The target was the HP domain of human villin-like protein.

Target sequence: ATINGGLRREQLMHQAVEDLPEGVDPARREFYLSDSDFQDIFGKSKEEFYSMATWRQRQEKKQLGFF

Starting antibody Fv, numbered sequentially along each chain: VH: EVQLVESGGGLVQPGGSLRLSCAASGFTFDGFYINWVRQAPGKGLEWVGEIYKNPYIQTTHYAESVKGRFTISRDDSKNSLYLQMNSLKTEDTAVYYCARTPSGSSSYYSGGHRSDPWGQGTTVTVSS VL: DIVMTQTPLSLSVTPGQPASISCKSSQSLLDSQGINRLNWVLQKPGQSPQRLIYEASNRLSGVPDRFSGSGSGTDFTLKISRVEAEDVGVYYCMQSEDPPTFGQGTKLEIK

In silico complex, binder last:
């Protein structure tokens, strides 16, 4: 279950898989950010981000520490 | 009007270097993927690389044929981006285009009036 | 790299008649979100390339509706229902599922 307003970036970014919060899909860590934190970190909405080609999504996540 | 204009092409010897420019007008680069695409004489199109940059993210990617030799960079104060080409080979001879694509679905960036601007190209000839 | 193979490489068409260009990819272009990352690009004589179709079947703004794209996975087709003189040029398919690669091009000429 997600917390109200999503998980904080410190719980998700640059974390080993075993250190991620319970219930987080490691392949989609960024999904668990609040919409406002997502916009702040990625510079675009979740909707826009997930509309991108998957190879570009992977590269932005790698740059930002969500990979 | 949205435009991209390439410049800086010319004749260079193998092993030499050249820097191409791509100047934008009518938009700024933030939030767009900007690509370099080349076309050797009488041949088809070949993607060379891309850059995406906004205040939060910077990514660059290159085709295997140019990786380690070419570098894409951006100067926001001049609304321009550059392709630095080092260790040039005769097979790098081509017309070089810069082109804008949206980061995601093109419907996301406009209310239905979308175009992908391409520059007119600049010619690089690598010959001894 | 994903290899893109176009057929035919050259096509000569009487004005007003249809044209069809096939593009096959060495790997599926259907991404994990169910979107085919296949584009069609036209380069008219003496001009810069321009993209006509994205996501296999969606026309960019200003592209006439006589152009249509179809297909999924590894097999894609561009059709022009009634070829006009201004359609002359080289048509490329381009995948964007991975870092982009282009087909060899199909030169369209008027008979």
């Amino acid at each position: 279950a997600t917390i109200n307003g999503g998980l904080r970036r410190e719980q998700l970014m640059h974390q080993a898989v075993e250190d991620l919060p319970e219930g987080v899909d490691p392949a989609r860590r960024e999904f668990y950010l609040s919409d406002s934190d997502f916009q702040d970190i990625f510079g675009k909405s979740k909707e826009e981000f997930y509309s991108m080609a998957t190879w570009r999504q992977r590269q932005e996540k790698k740059q930002l520490g969500f990979f | 009007e949205v435009q991209l204009v390439e410049s800086g092409g010319g004749l260079v010897q193998p092993g030499g270097s050249l820097r191409l420019s791509c100047a934008a007008s009518g938009f700024t680069f933030d939030g767009f993927y900007i690509n370099w695409v080349r076309q050797a004489p009488g041949k088809g199109l070949e993607w060379v690389g891309e850059i995406y940059k906004n205040p939060y993210i910077q990514t660059t990617h290159y085709a295997e044929s140019v990786k380690g030799r070419f570098t894409i960079s951006r100067d926001d104060s001049k609304n321009s981006l550059y392709l630095q080409m080092n260790s040039l080979k005769t097979e790098d001879t081509a017309v070089y285009y810069c082109a804008r694509t949206p980061s995601g679905s093109s419907s996301y960036y406009s209310g239905g009036h979308r175009s992908d601007p391409w520059g007119q190209g600049t010619t690089v000839t690598v010959s001894s | 790299d994903i290899v893109m193979t176009q057929t035919p490489l050259s096509l000569s068409v009487t004005p007003g008649q249809p044209a069809s260009i096939s593009c096959k990819s060495s790997q599926s272009l259907l991404d994990s979100q169910g979107i085919n990352r296949l584009n069609w690009v036209l380069q008219k004589p003496g001009q810069s390339p321009q993209r006509l179709i994205y996501e296999a079947s969606n026309r960019l703004s200003g592209v006439p509706d006589r152009f249509s794209g179809s297909g999924s996975g590894t097999d894609f087709t561009l059709k022009i229902s009634r070829v006009e003189a201004e359609d002359v040029g080289v048509y490329y398919c381009m995948q964007s599922e991975d870092p982009p690669t282009f087909g060899q091009g199909t030169k369209l000429e008027i008979k």

All structures and effects on binding described here were predicted by computation, not measured in a laboratory.

## Trial 1

Heavy Y33F was paired with light L30I. The tyrosine lay against target M52 and R56 and hydrogen-bonded to E60, while the leucine had no steady contact. The pair scored below the starting design and gave no reliable pose. Losing the hydroxyl may have mattered, but the two substitutions were not separated.

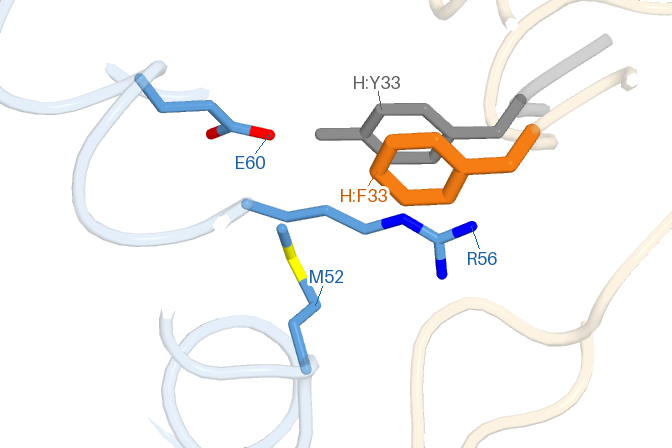
Heavy Y33F (old side chain gray, new orange) beside target M52, R56 and E60 (blue). Dashes in these pictures mark polar contacts in a single prediction; the text goes by what most predictions agree on, which may be fewer bonds.

## Trial 2

Heavy N54S and light P100F replaced an asparagine that grazed target F42, G43 and K44 and a proline that grazed target W55. The variant scored about level with the start and was set aside. The phenylalanine packed against target W55 and R56, but the serine found no steady partner, and losses at heavy S103 and S105 may have offset any gain.

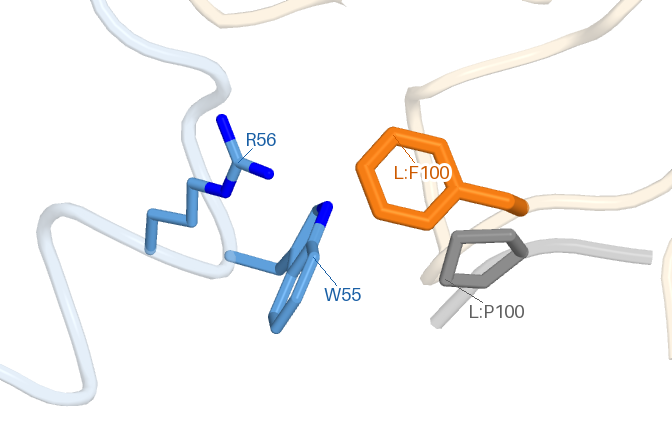
Light P100F with target W55 and R56.

## Trial 3

Heavy I57L came with heavy S103A. The isoleucine touched target F42, E60 and L64; the serine hydrogen-bonded to target E48 and touched M52. Predicted to stabilize the complex, both substitutions were carried forward. Leucine lay against target E60, Q63 and L64, while alanine touched K44 and M52 and bonded to E48 through its own backbone. A methyl group plausibly suited methionine and the lysine's hydrocarbon stem, although either substitution could have been responsible.

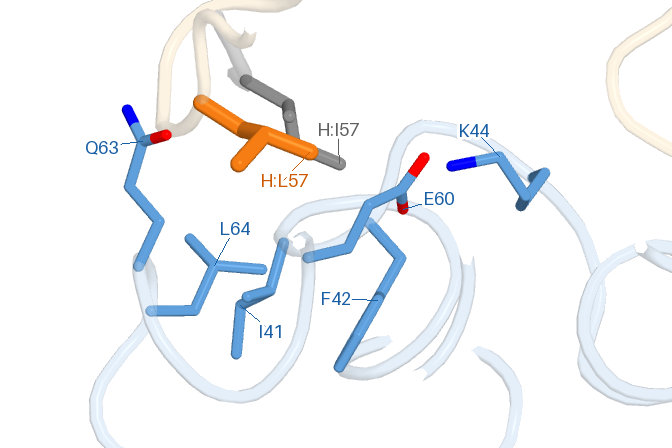
Heavy I57L among target I41, F42, K44, E60, Q63 and L64.

## Trial 4

Heavy Y33H and heavy Y52Q replaced two tyrosines. The first contacted target M52, R56 and E60, and the second hydrogen-bonded to target K44 and the backbone of F42 and G43. The result scored far below the best design so far. No dependable pose emerged; the smaller side chains probably could not reproduce the tyrosines' combined reach and packing.

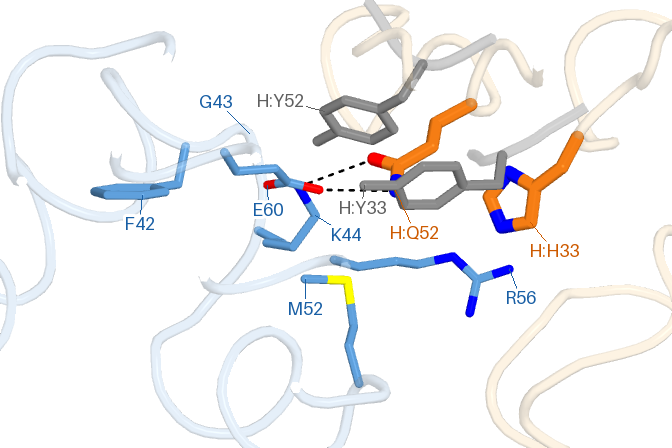
Heavy Y52Q and Y33H with target F42, G43, K44, M52, R56 and E60.

## Trial 5

Heavy A103P accompanied light R37Y. The alanine touched target K44 and M52 and used its backbone to bond to E48. The arginine bonded to the backbone of target S51 and M52 and rested on A53. This combination was computed to be strongly unfavorable, and its pose was uncertain. Proline lacks an amide hydrogen and restricts the backbone, so it may have disturbed the loop, though the tyrosine could also have contributed.

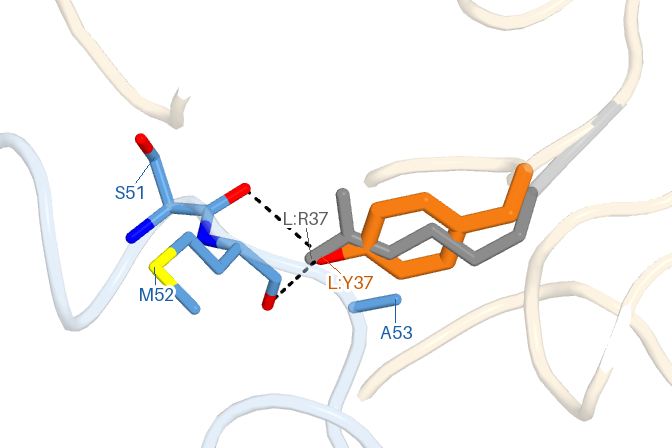
Light R37Y beside target S51, M52 and A53.

## Trial 6

Heavy S106A and light Q33R altered a serine contacting target E47, E48 and S51 and a glutamine contacting target Y50, T54 and Q57. Predicted stability hardly changed, and neither was kept. Alanine traded hydrogen bonds to target E48 for packing, and arginine held only the bond to the Y50 backbone. The lost bonds therefore appeared dispensable.

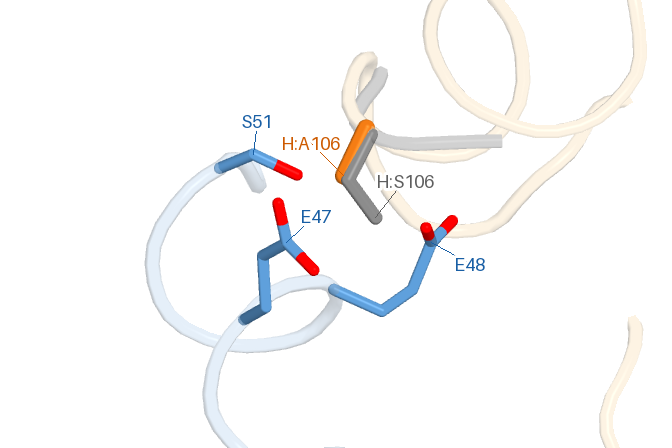
Heavy S106A with target E47, E48 and S51.

## Trial 7

Heavy L57Y was combined with heavy S105L. The leucine lay against target E60, Q63 and L64, and the serine's backbone bonded to target S51. Together they were predicted to destabilize the complex. Both added bulk, so crowding was possible, but there was no trustworthy pose to show it.

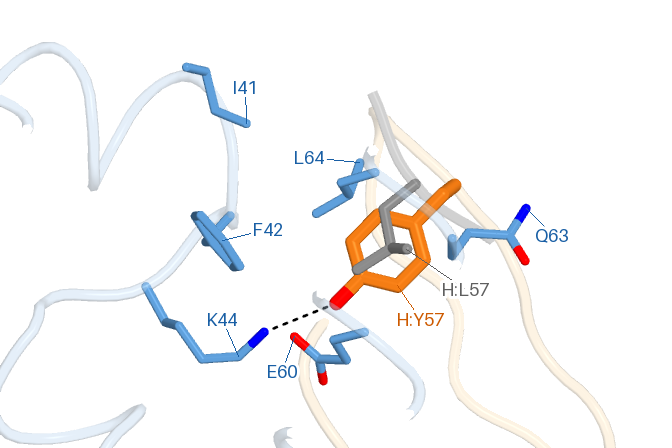
Heavy L57Y among target I41, F42, K44, E60, Q63 and L64.

## Trial 8

Heavy N54S and heavy L57S shortened two side chains in one loop. The asparagine bonded to the backbone of target I41 and F42, and the leucine touched E60, Q63 and L64. The pair was computed to be roughly neutral and was dropped. Heavy S54 kept the bond to target I41, while heavy S57 touched only Q63. New contacts elsewhere, with target D40 and R56, may have compensated.

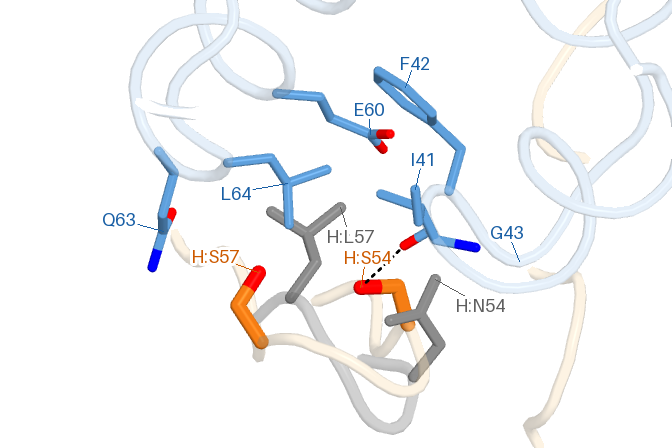
Heavy N54S and L57S with target I41, F42, G43, E60, Q63 and L64.

## Trial 9

Heavy G104Y and heavy Y109R replaced a glycine whose backbone bonded to target E48 and a tyrosine without steady contacts. The variant scored below the best design so far. The new tyrosine packed against target K44, E48 and M52, and the arginine formed a salt bridge with E48. However, heavy Y33 lost target M52 and E60, and heavy Y52 lost its bond to K44, suggesting that the new contacts displaced useful ones.

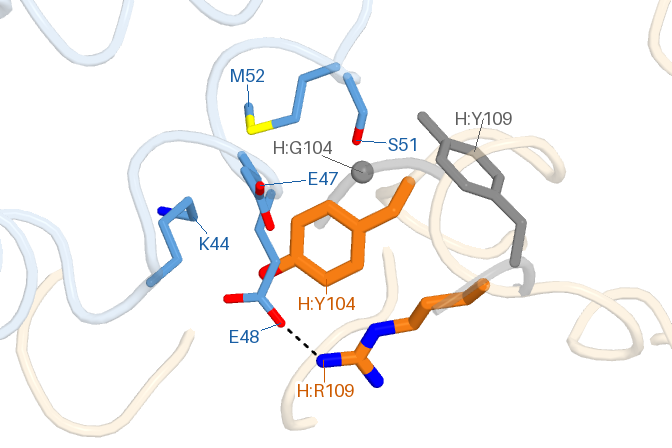
Heavy G104Y and Y109R with target K44, E47, E48, S51 and M52.

## Trial 10

Heavy L57I was tried with light R37W. The leucine touched target E60, Q63 and L64; the arginine contacted target S51, M52 and A53. The variant scored about the same as the best design so far, which was retained. Isoleucine kept the same partners, while tryptophan lay against target M52 and A53 without the arginine's hydrogen bonds. Packing apparently could stand in for those bonds.

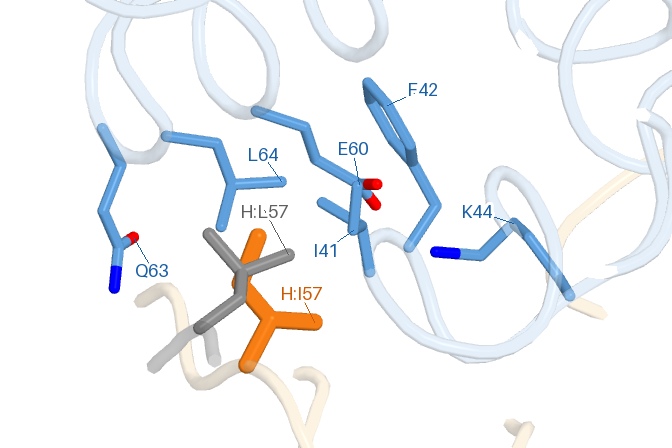
Heavy L57I among target I41, F42, K44, E60, Q63 and L64.

## Trial 11

Heavy Q58N and heavy P102K changed a glutamine whose backbone bonded to target Q63 and a proline that brushed target E48. They were computed to be unfavorable. Asparagine scarcely reached Q63, and lysine found no steady partner. Heavy E50, Y52 and N54 also lost contacts, so the loops may have shifted.

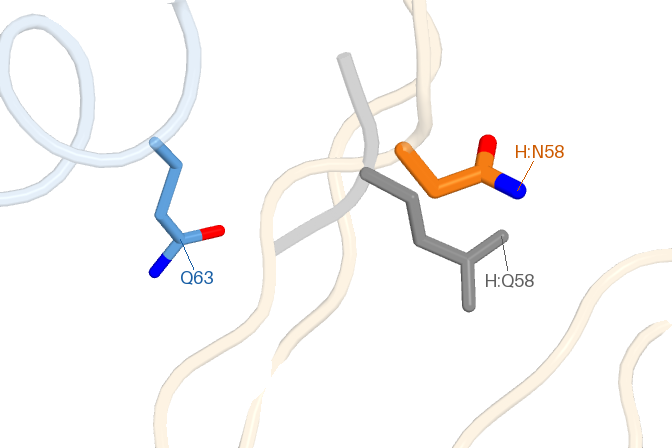
Heavy Q58N beside target Q63.

## Trial 12

Light D31L and light E97L exchanged two acids for leucines. The aspartate rested on target T54, and the glutamate skimmed T54 and W55. A large destabilization was predicted. With no reliable pose, contacts could not explain it, although the acids may have helped keep these loops solvated and in shape.

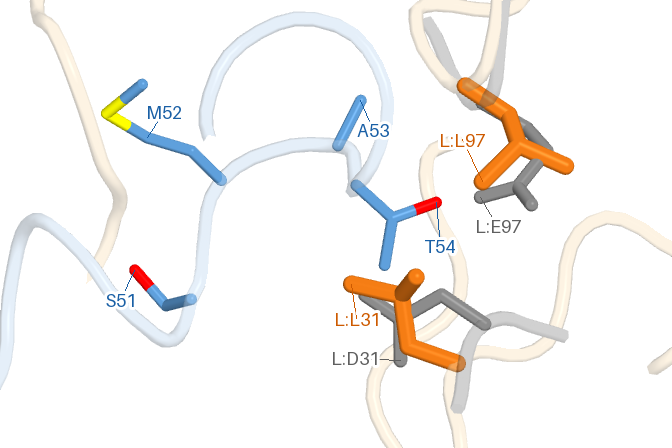
Light D31L and E97L near target S51, M52, A53 and T54, with the old binder laid onto the new pose.

## Trial 13

Heavy S105Q was paired with light P99W. The serine's backbone bonded to target S51, and the proline lay against target W55. The variant scored far below the best design so far and could not be placed with confidence. Larger residues may not have fitted, or removing the proline may have loosened the loop beside target W55.

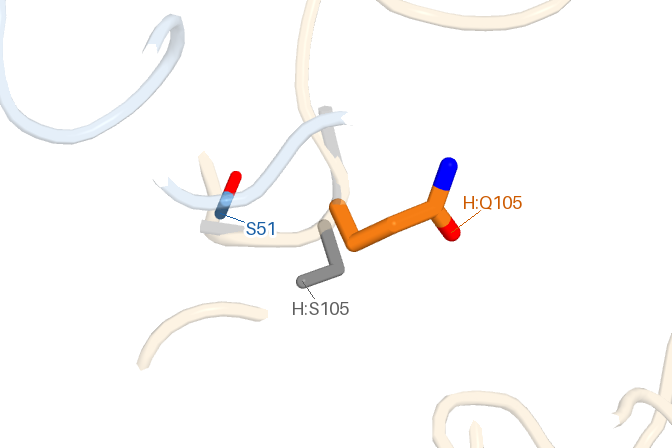
Heavy S105Q beside target S51.

## Trial 14

Heavy Y56K and light Q33K introduced two lysines. The tyrosine bonded to target R9 and touched D40 and I41; the glutamine contacted target Y50, T54 and Q57. The pair was computed to be favorable and was carried forward. Heavy K56 formed a salt bridge with target D40, bonded to its backbone and packed along D40 to G43, whereas light K33 only grazed target Y50. Charge pairing at D40 was a likely reason, though it was not isolated.

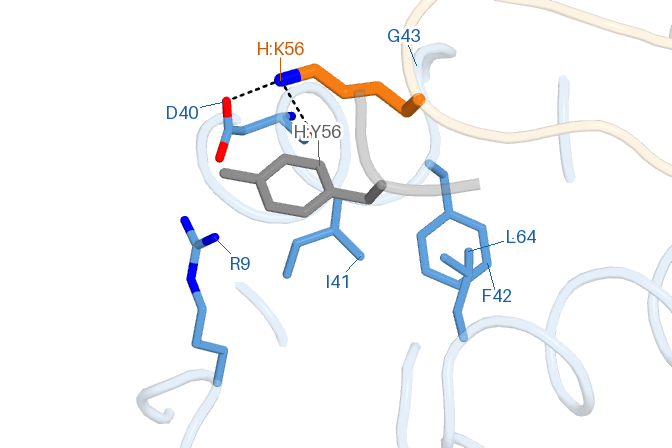
Heavy Y56K with target R9, D40, I41, F42, G43 and L64.

## Trial 15

Light R37W was combined with light D98S. The arginine bonded to the backbone of target S51 and M52 and touched A53, and the aspartate's backbone bonded to target W55. The variant scored above the best design so far and replaced it. Tryptophan covered target M52 and A53, serine preserved the W55 bond, and heavy Y108 and Y109 gained contacts at the target's E47–E48 patch. Since light R37W had been part of a neutral pair in trial 10, the gain may have depended on light D98S or on the changed background.

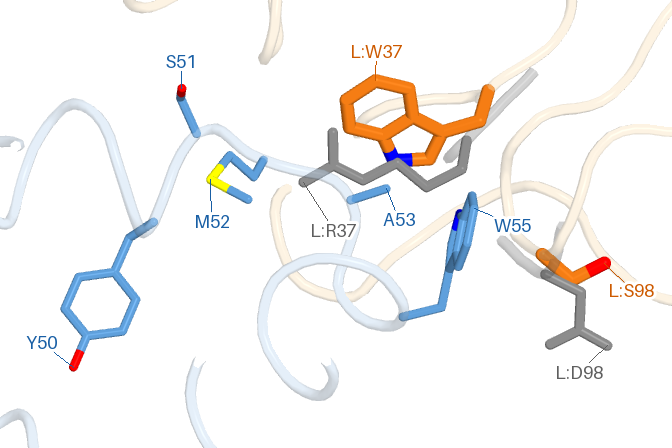
Light R37W and D98S with target Y50, S51, M52, A53 and W55.

## Trial 16

Heavy Y33W and light P99Q replaced residues resting on target R56 and W55, respectively. Little change in stability was predicted, and neither was adopted. Each new side chain kept its predecessor's partner, suggesting that these sites tolerated some variation when packing survived.

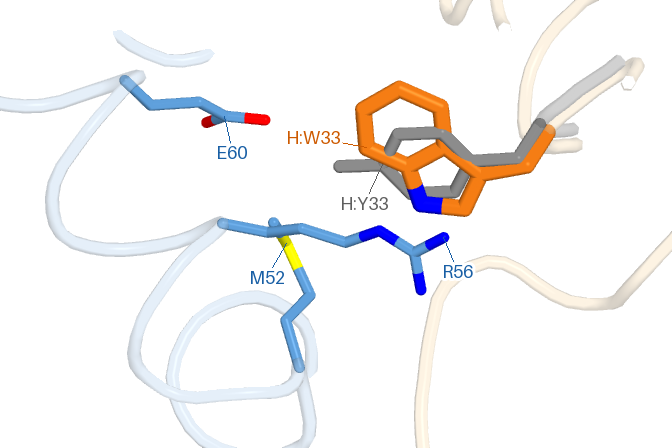
Heavy Y33W beside target M52, R56 and E60.

## The resulting design

The best design overall: VH: EVQLVESGGGLVQPGGSLRLSCAASGFTFDGFYINWVRQAPGKGLEWVGEIYKNPKLQTTHYAESVKGRFTISRDDSKNSLYLQMNSLKTEDTAVYYCARTPAGSSSYYSGGHRSDPWGQGTTVTVSS VL: DIVMTQTPLSLSVTPGQPASISCKSSQSLLDSKGINWLNWVLQKPGQSPQRLIYEASNRLSGVPDRFSGSGSGTDFTLKISRVEAEDVGVYYCMQSESPPTFGQGTKLEIK

It carried heavy Y56K, I57L and S103A with light Q33K, R37W and D98S. It scored far above the start, and its interface was predicted with moderate confidence.

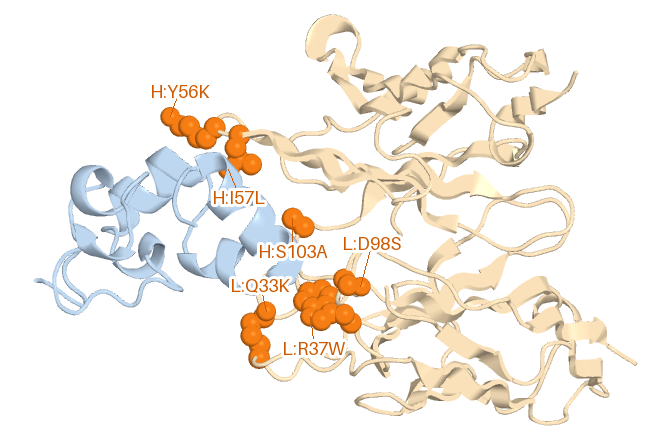
The final complex, with the target pale blue, the binder pale orange and side chains that differ from the start as orange spheres.

The predictions favored a binder that surrounded target W55 with heavy E50 and H61, light P99 and P100, and backbone hydrogen bonds from light S96 and S98. The neighboring target R56 was met by an acid at heavy 50 and a large aromatic, tyrosine or tryptophan, at heavy 33.

Along target D40 to K44, they favored a positive charge at heavy 56, tyrosine at heavy 52 and a small polar residue at heavy 54. An aliphatic side chain at heavy 57 covered target F42 and L64, though serine was tolerated. Around target E47 to A53, the preferred design had small residues at heavy 103 to 105, tyrosines at heavy 108 and 109, tryptophan at light 37 and a hydrogen-bond donor at light 33.

The predictions argued against proline or bulky residues at heavy 103 to 105, shrinking both heavy Y33 and Y52, and making both light D31 and E97 hydrophobic. Pairs containing heavy Y33F, L57Y or P102K, or light R37Y or P99W, also fared poorly. Because substitutions always came in pairs, each single-position preference remained an inference.